# Fitting a helical minibinder to a zinc finger domain-containing protein

The target was a zinc finger domain-containing protein from Eubacteriales, and the sequence used may represent a single domain of it.

Target sequence: MDQVVFCQSCGMPLESDDVKGTEKDGSKSECYCSYCYQNGGFTQDITMDEMIEINLNYLDEWNKGAEQKVTVEQAREQLRQFLPTLKRWQP

The binding site combined a helical surface with neighbouring loops. Against it lay an 87-residue minibinder of three helices.

Starting binder sequence: QNNLQKILNFFMIIFMSIAQFAQAALKGKGKKGKAKKVLKRLRRRLRLFKKLVKKYLKNNPDPDEEIRELALEVFKEMVEVLEEEDQ

The target's helices presented Y58, E61, W62, Q78 and F82, while its loops supplied C10 to P13, C33 to Y35 and A66 to Q68. Binder helix 1 ran across the site, with helix 2 alongside target W62 and helix 3 near target P13.

All structures and binding outcomes described here were computed, not measured. Each candidate was made by mutating the running best, initially the starting binder, and was then compared with it. Residues belong to the binder unless identified as the target's.

## Around target W62 and C10

S17A/K50Q was a predicted loss for binding. In the starting binder, S17 on helix 1 formed a hydrogen bond to the backbone of target C10 and touched target G11, while K50 on helix 2 rested against target W62. Alanine has no hydroxyl to make that bond, and glutamine is shorter than lysine and uncharged. The candidate could not be placed reliably on the target, and this comparison could not divide the loss between the mutations.

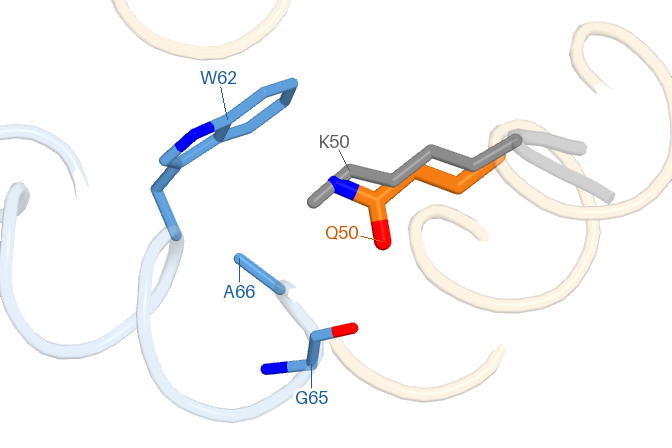
K50Q overlaid on the earlier design's pose, with the old side chain in gray, the new one in orange and target W62, G65 and A66 in blue. The close-ups each come from a single predicted structure, whose polar contacts are dashed; the text counts only contacts that most of the models share.

Introduced into the running best, K50F produced a loss in predicted binding. Replacing the lysine beside target W62 with phenylalanine could in principle have paired aromatic rings, but no dependable arrangement of the complex emerged. A rigid, wholly nonpolar ring may have been a poor match for this spot, where the target's helix gave way to a loop.

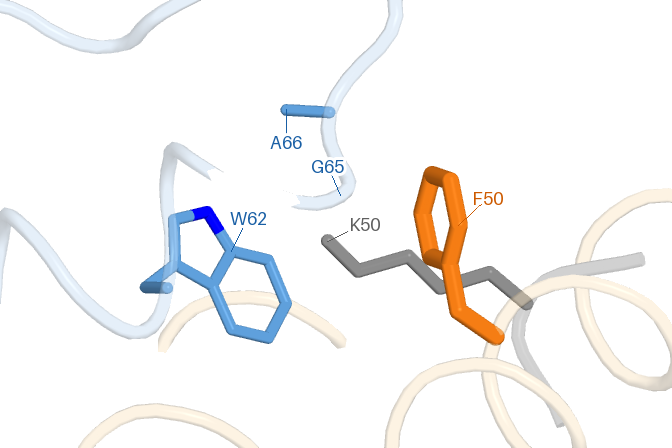
K50F superimposed on the earlier design's pose, beside target W62, G65 and A66.

The modelled complex with the binder bearing M12W/L46M was likely looser than with the running best. Binder M12 had nestled among target W62, V70, A75 and Q78, and L46 had also leaned on target W62. The new contacts were uncertain. A bulky indole may have crowded the space that methionine filled, although the change at position 46 could also have contributed.

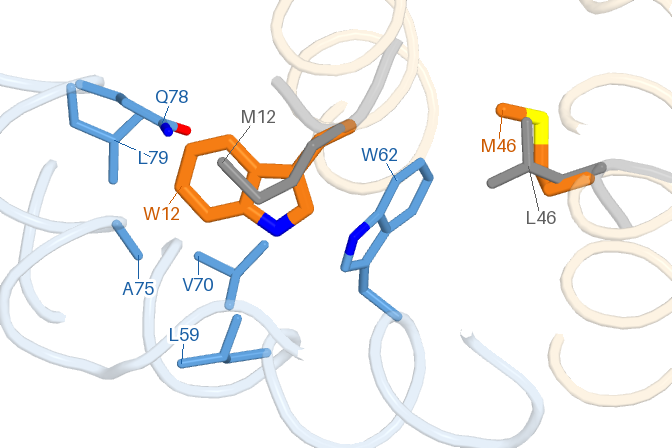
M12W/L46M with target L59, W62, V70, A75, Q78 and L79.

Variant S17L, assessed against the target, showed a loss in predicted affinity. This mutation changed the serine alone, removing the hydroxyl that bonded to the backbone of target C10 and adding bulk next to target G11. The binding geometry was unresolved, but a reasonable inference was that so close an approach to the target's backbone suited a small, polar side chain.

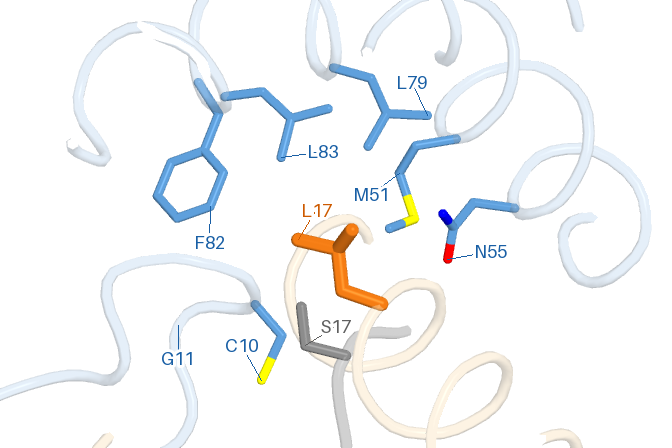
S17L with surrounding target residues, including C10, G11, N55 and F82.

## The target loop from C33 to Y35

The F21Y variant was set against the running best, and its predicted binding was superior. F21 had lain against target M12, V19, C33 and Y35. Tyrosine kept all of this packing and added a hydrogen bond to target S34. Since the residues differ only by a hydroxyl, the gain probably came from reaching a polar partner while preserving the fit of the ring. F21Y was carried forward.

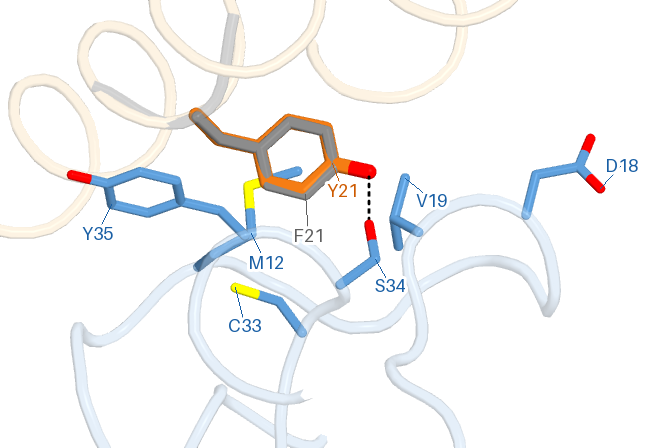
F21Y among target M12, V19, C33, S34 and Y35.

Y21S was predicted to be affinity-reducing. Serine retained contact with target Y35 but lost target M12, V19 and C33, along with the bond to target S34. Q20 and A24 also parted from target Y35. A new hydrogen bond from N9 to target Q78 and contact between F10 and target F82 did not compensate. A hydroxyl at position 21 apparently needed the ring to position it and to cover the surrounding surface.

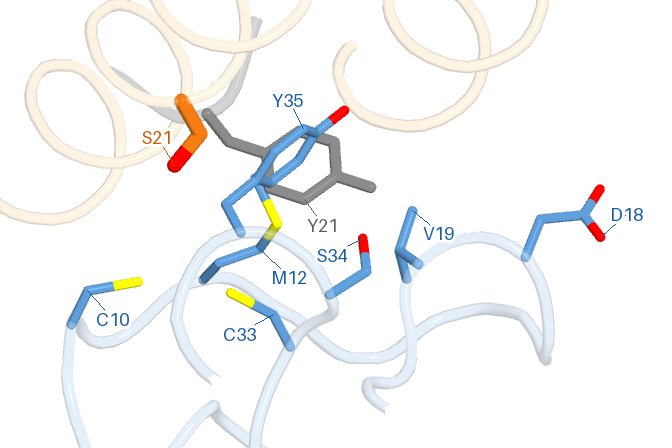
Y21S with target M12, V19 and the C33 to Y35 loop.

## Target Q78 to F82 and the amino terminus

N9S/I13D was a large predicted loss for binding. N9 had touched target Q78, and I13 had fitted against target Q78, L79 and F82. No trustworthy placement was obtained for the candidate. Burying aspartate against leucine and phenylalanine would strip water from a charge without offering a partner, which made I13D a plausible cause, though its effect was not separated from that of N9S.

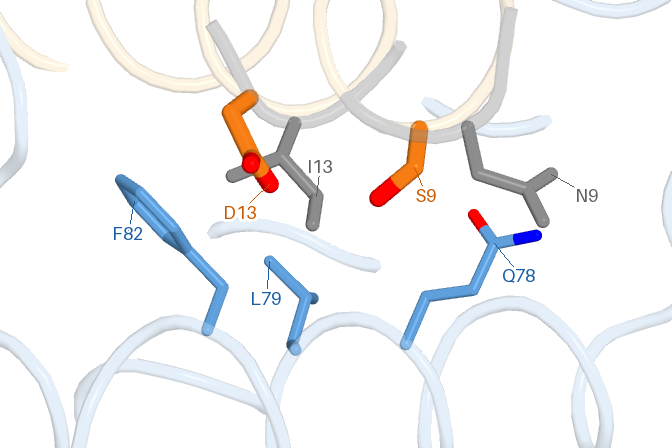
N9S/I13D opposite target Q78, L79 and F82.

Introduced into the running best, E69Q produced essentially no net change in predicted binding. Both glutamate and glutamine at this helix 3 position only grazed target M1, so the charge seemed to matter little. Elsewhere, I14 picked up a contact with target G11 without evident benefit. The mutation was not retained.

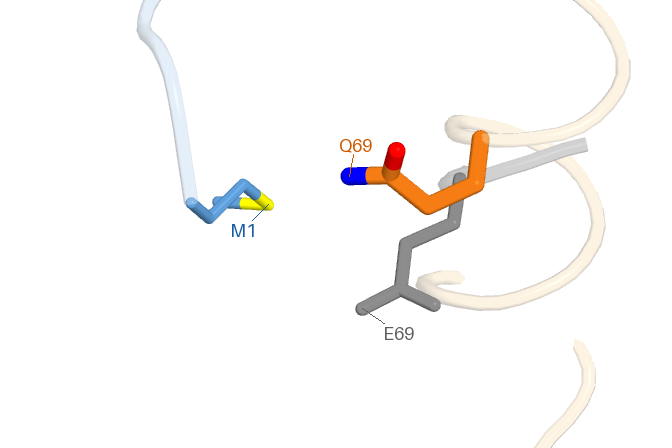
E69Q near target M1.

## The helical surface around target Y58 and W62

The modelled complex with the binder bearing F15S was likely far looser than with the running best. The ring of F15 had lain against target E61 and W62, and with serine in its place the binder had no well-defined position. Phenylalanine can cover both an indole and the hydrocarbon portion of a glutamate, and losing that broad nonpolar contact probably removed an anchor of helix 1.

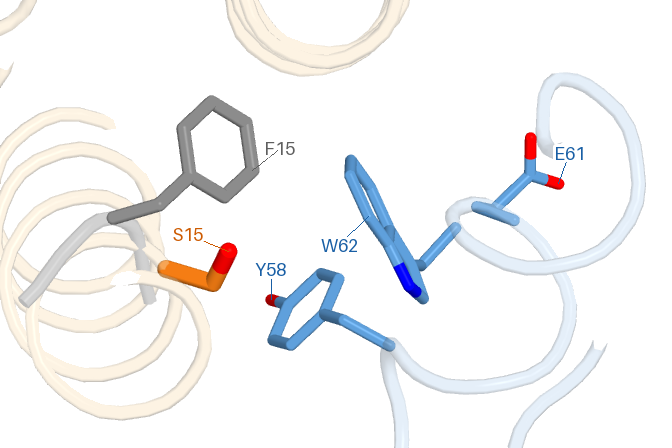
F15S facing target Y58, E61 and W62.

Variant M12L showed no appreciable change in computed affinity. Leucine preserved the methionine's contacts with target W62, V70 and A75, giving up only target Q78. This suggested that the pocket would accept another aliphatic side chain of similar size and had no particular need for sulfur. The running best kept its methionine.

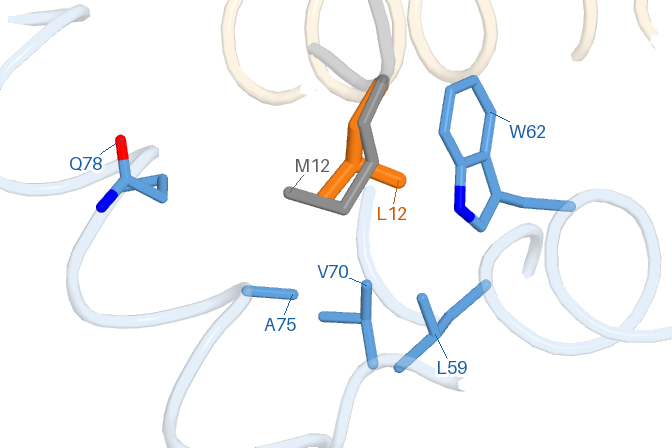
Binder M12L among target L59, W62, V70, A75 and Q78.

When the A19E variant was compared with the running best, its predicted binding was inferior. Glutamate touched target Y58 as alanine had, but it brought a negative charge close to target E61. On helix 2, R43 drew away from the like-charged target K64, and L46 lost contact with target W62. Repulsion between the carboxylates was the simplest explanation, perhaps compounded by the lost packing.

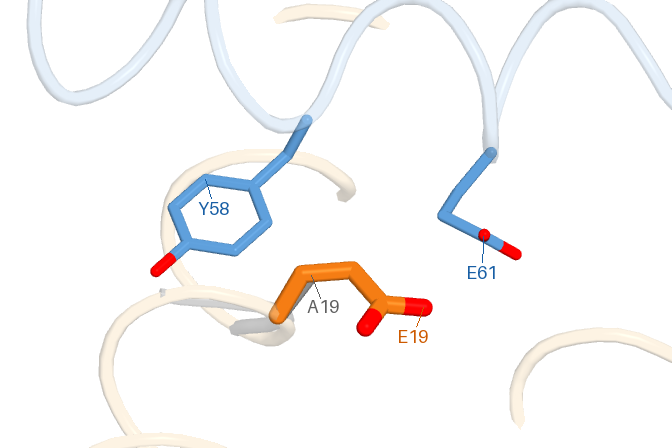
A19E beside target Y58 and E61.

Q20M/Y56I was predicted to be strongly affinity-enhancing. Q20 had sat against target Y35, I54 and Y58, and methionine kept these neighbours while also reaching target C10. Position 56 made no persistent contact with the target as either residue. Along helix 1, N9 gained a hydrogen bond to target Q78, F10 met target F82 and I14 met target G11, while M16 lost contact with target N55.

Exchanging a polar amide for a flexible, nonpolar chain plausibly suited the largely hydrophobic surroundings of position 20. However, Y56I might have acted through the binder's own fold, and neither mutation was tested alone. Both joined F21Y in the running best.

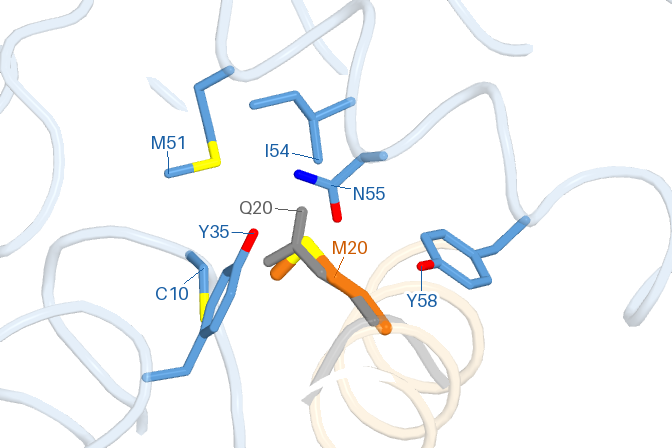
Q20M with target C10, Y35, M51, I54, N55 and Y58.

M12Q was a large predicted loss for binding. Methionine had occupied the pocket bounded by target W62, V70, A75 and Q78, whereas the glutamine candidate could not be positioned with any certainty. The side chains are similar in length, and leucine had been tolerated, so the likely difficulty was the cost of burying a polar amide.

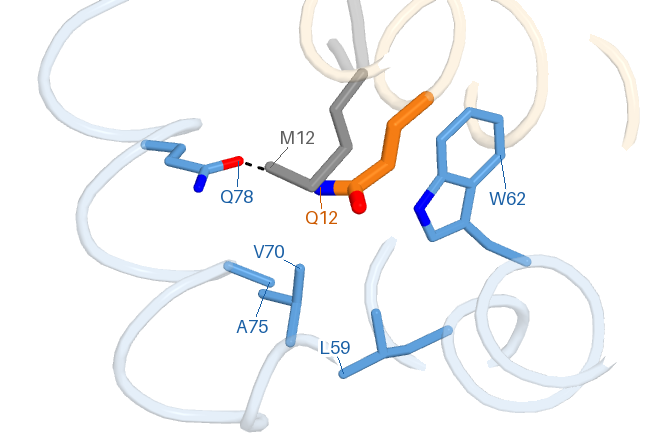
Binder M12Q with target L59, W62, V70, A75 and Q78.

Placed in the running best, A19V produced little net change in predicted binding. Valine stayed against target Y58 and also touched target E61, while M16 lost contact with target L79. These changes may have offset each other. Taken with A19E, the result suggested that position 19 tolerated a little extra bulk more readily than a negative charge. Alanine was retained.

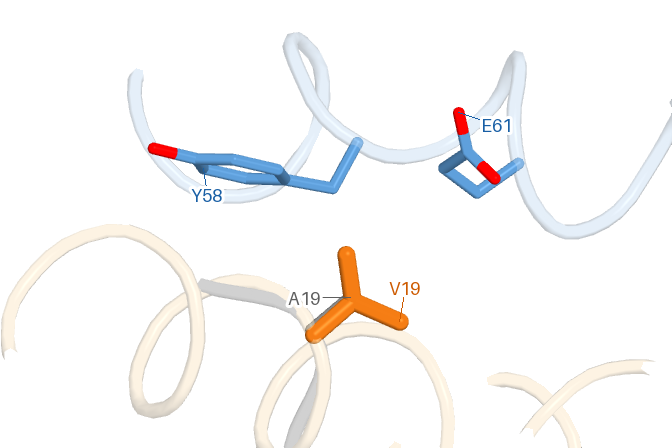
A19V next to target Y58 and E61.

## The loops flanking the target's central helix

The modelled complex with the binder bearing Y21K was likely much looser than with the running best. Lysine lay against target C10 and Y35, but lacked the tyrosine's contacts with target M12, V19 and C33 and its bond to target S34. Although L82 gained contact with target Y35, I14 lost target F6, and S17 lost both its packing against target G11 and a hydrogen bond it had by then formed to target N55. Like serine, a slender charged chain seemed unable to replace the aromatic ring.

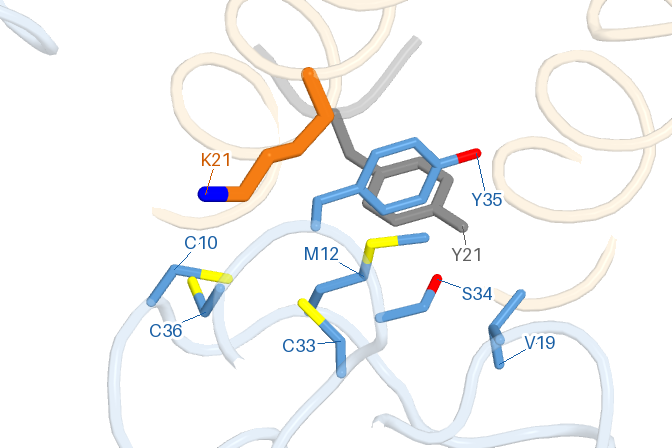
Y21K with target C10, M12, V19 and C33 to C36.

Variant K50Q, assessed against the target, showed a gain in predicted affinity. Where lysine had rested on target W62, glutamine formed hydrogen bonds to the backbone of target G65 and E67 and touched target A66. Nearby, L46 also reached target A66 and R47 bonded to the backbone of target K64, while S17 lost some packing against target C10. An amide can both donate and accept hydrogen bonds, which probably suited this exposed backbone. K50Q was carried forward.

The same mutation had been part of the unfavorable S17A/K50Q pair. That contrast cast suspicion on S17A without proving the case, because the rest of the binder had changed in the meantime.

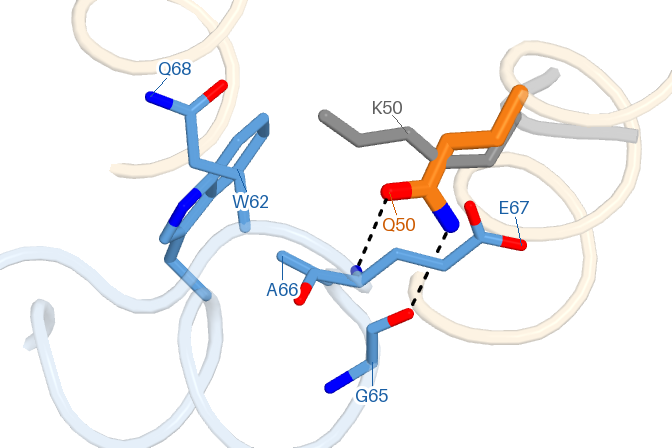
K50Q alongside target W62 and G65 to Q68.

## Binder helix 1 against target W62

Set against the running best, the F15R/E83Q variant was far inferior in predicted binding. F15 had covered target E61 and W62, while E83 on helix 3 had formed a hydrogen bond to target S16 near the like-charged target D18. Arginine might have paired with target E61, and glutamine might have eased the repulsion, but no reliable complex was obtained. Loss of the phenyl ring would agree with the F15S result, although a contribution from E83Q could not be excluded.

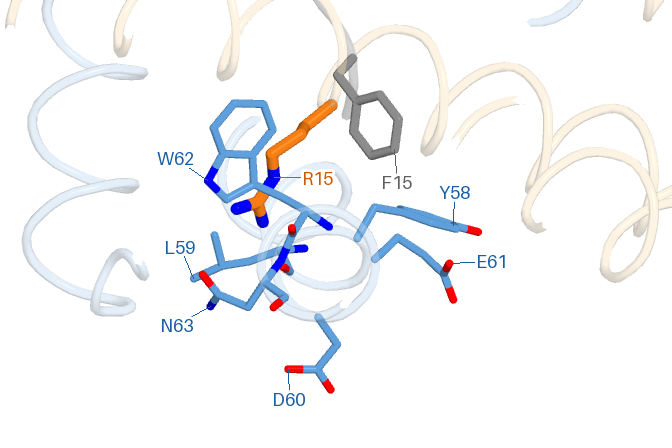
F15R overlaid on the earlier design's pose, with target Y58 to N63.

M12Q, made in the binder now carrying K50Q, was predicted to be strongly affinity-reducing. Glutamine still touched target W62 and V70 but lacked the methionine's contacts with target A75 and Q78. Contacts also disappeared between S17 and target G11, M20 and target N55, and L39 and target E61. A large loss in both backgrounds strengthened the inference that this pocket favored a nonpolar occupant, and the mutation was discarded.

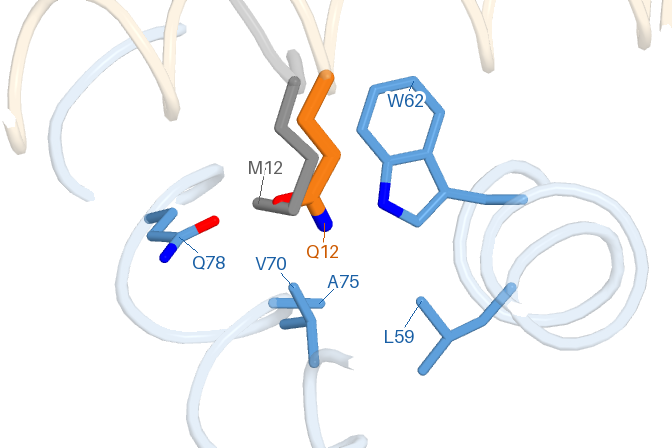
Binder M12Q shown against target L59, W62, V70, A75 and Q78.

## The whole interface

The best design overall carried Q20M/F21Y/K50Q/Y56I. Its predicted binding was far better than that of the starting binder, and its interface was modelled with confidence.

Final binder sequence: QNNLQKILNFFMIIFMSIAMYAQAALKGKGKKGKAKKVLKRLRRRLRLFQKLVKKILKNNPDPDEEIRELALEVFKEMVEVLEEEDQ

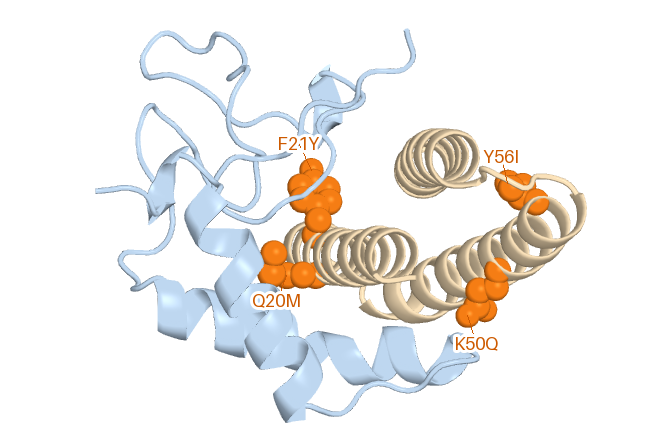
The final complex, with the target in pale blue, the binder in pale orange and the side chains that differ from the start as orange spheres.

The predictions favored a binder that laid a mostly hydrophobic face of helix 1 across the site. That face had methionine or leucine at position 12, phenylalanine at 15 against target W62, and a small uncharged residue such as alanine or valine at 19. Isoleucine at 13 and methionine at 20 also appeared suitable, though the evidence for each came from paired mutations, with M20 arriving alongside I56.

Polar groups were favored where they met a definite partner: serine at 17 by the backbone of target C10, tyrosine at 21 with its ring packed and its hydroxyl reaching target S34, and glutamine at 50 along the backbone of target G65 and E67. The predictions argued against a polar amide at 12, removal of the ring at 15 or 21, a negative charge at 19, and bulky nonpolar replacements at 17 or 50. With less certainty, they also counselled against tryptophan at 12 and aspartate at 13.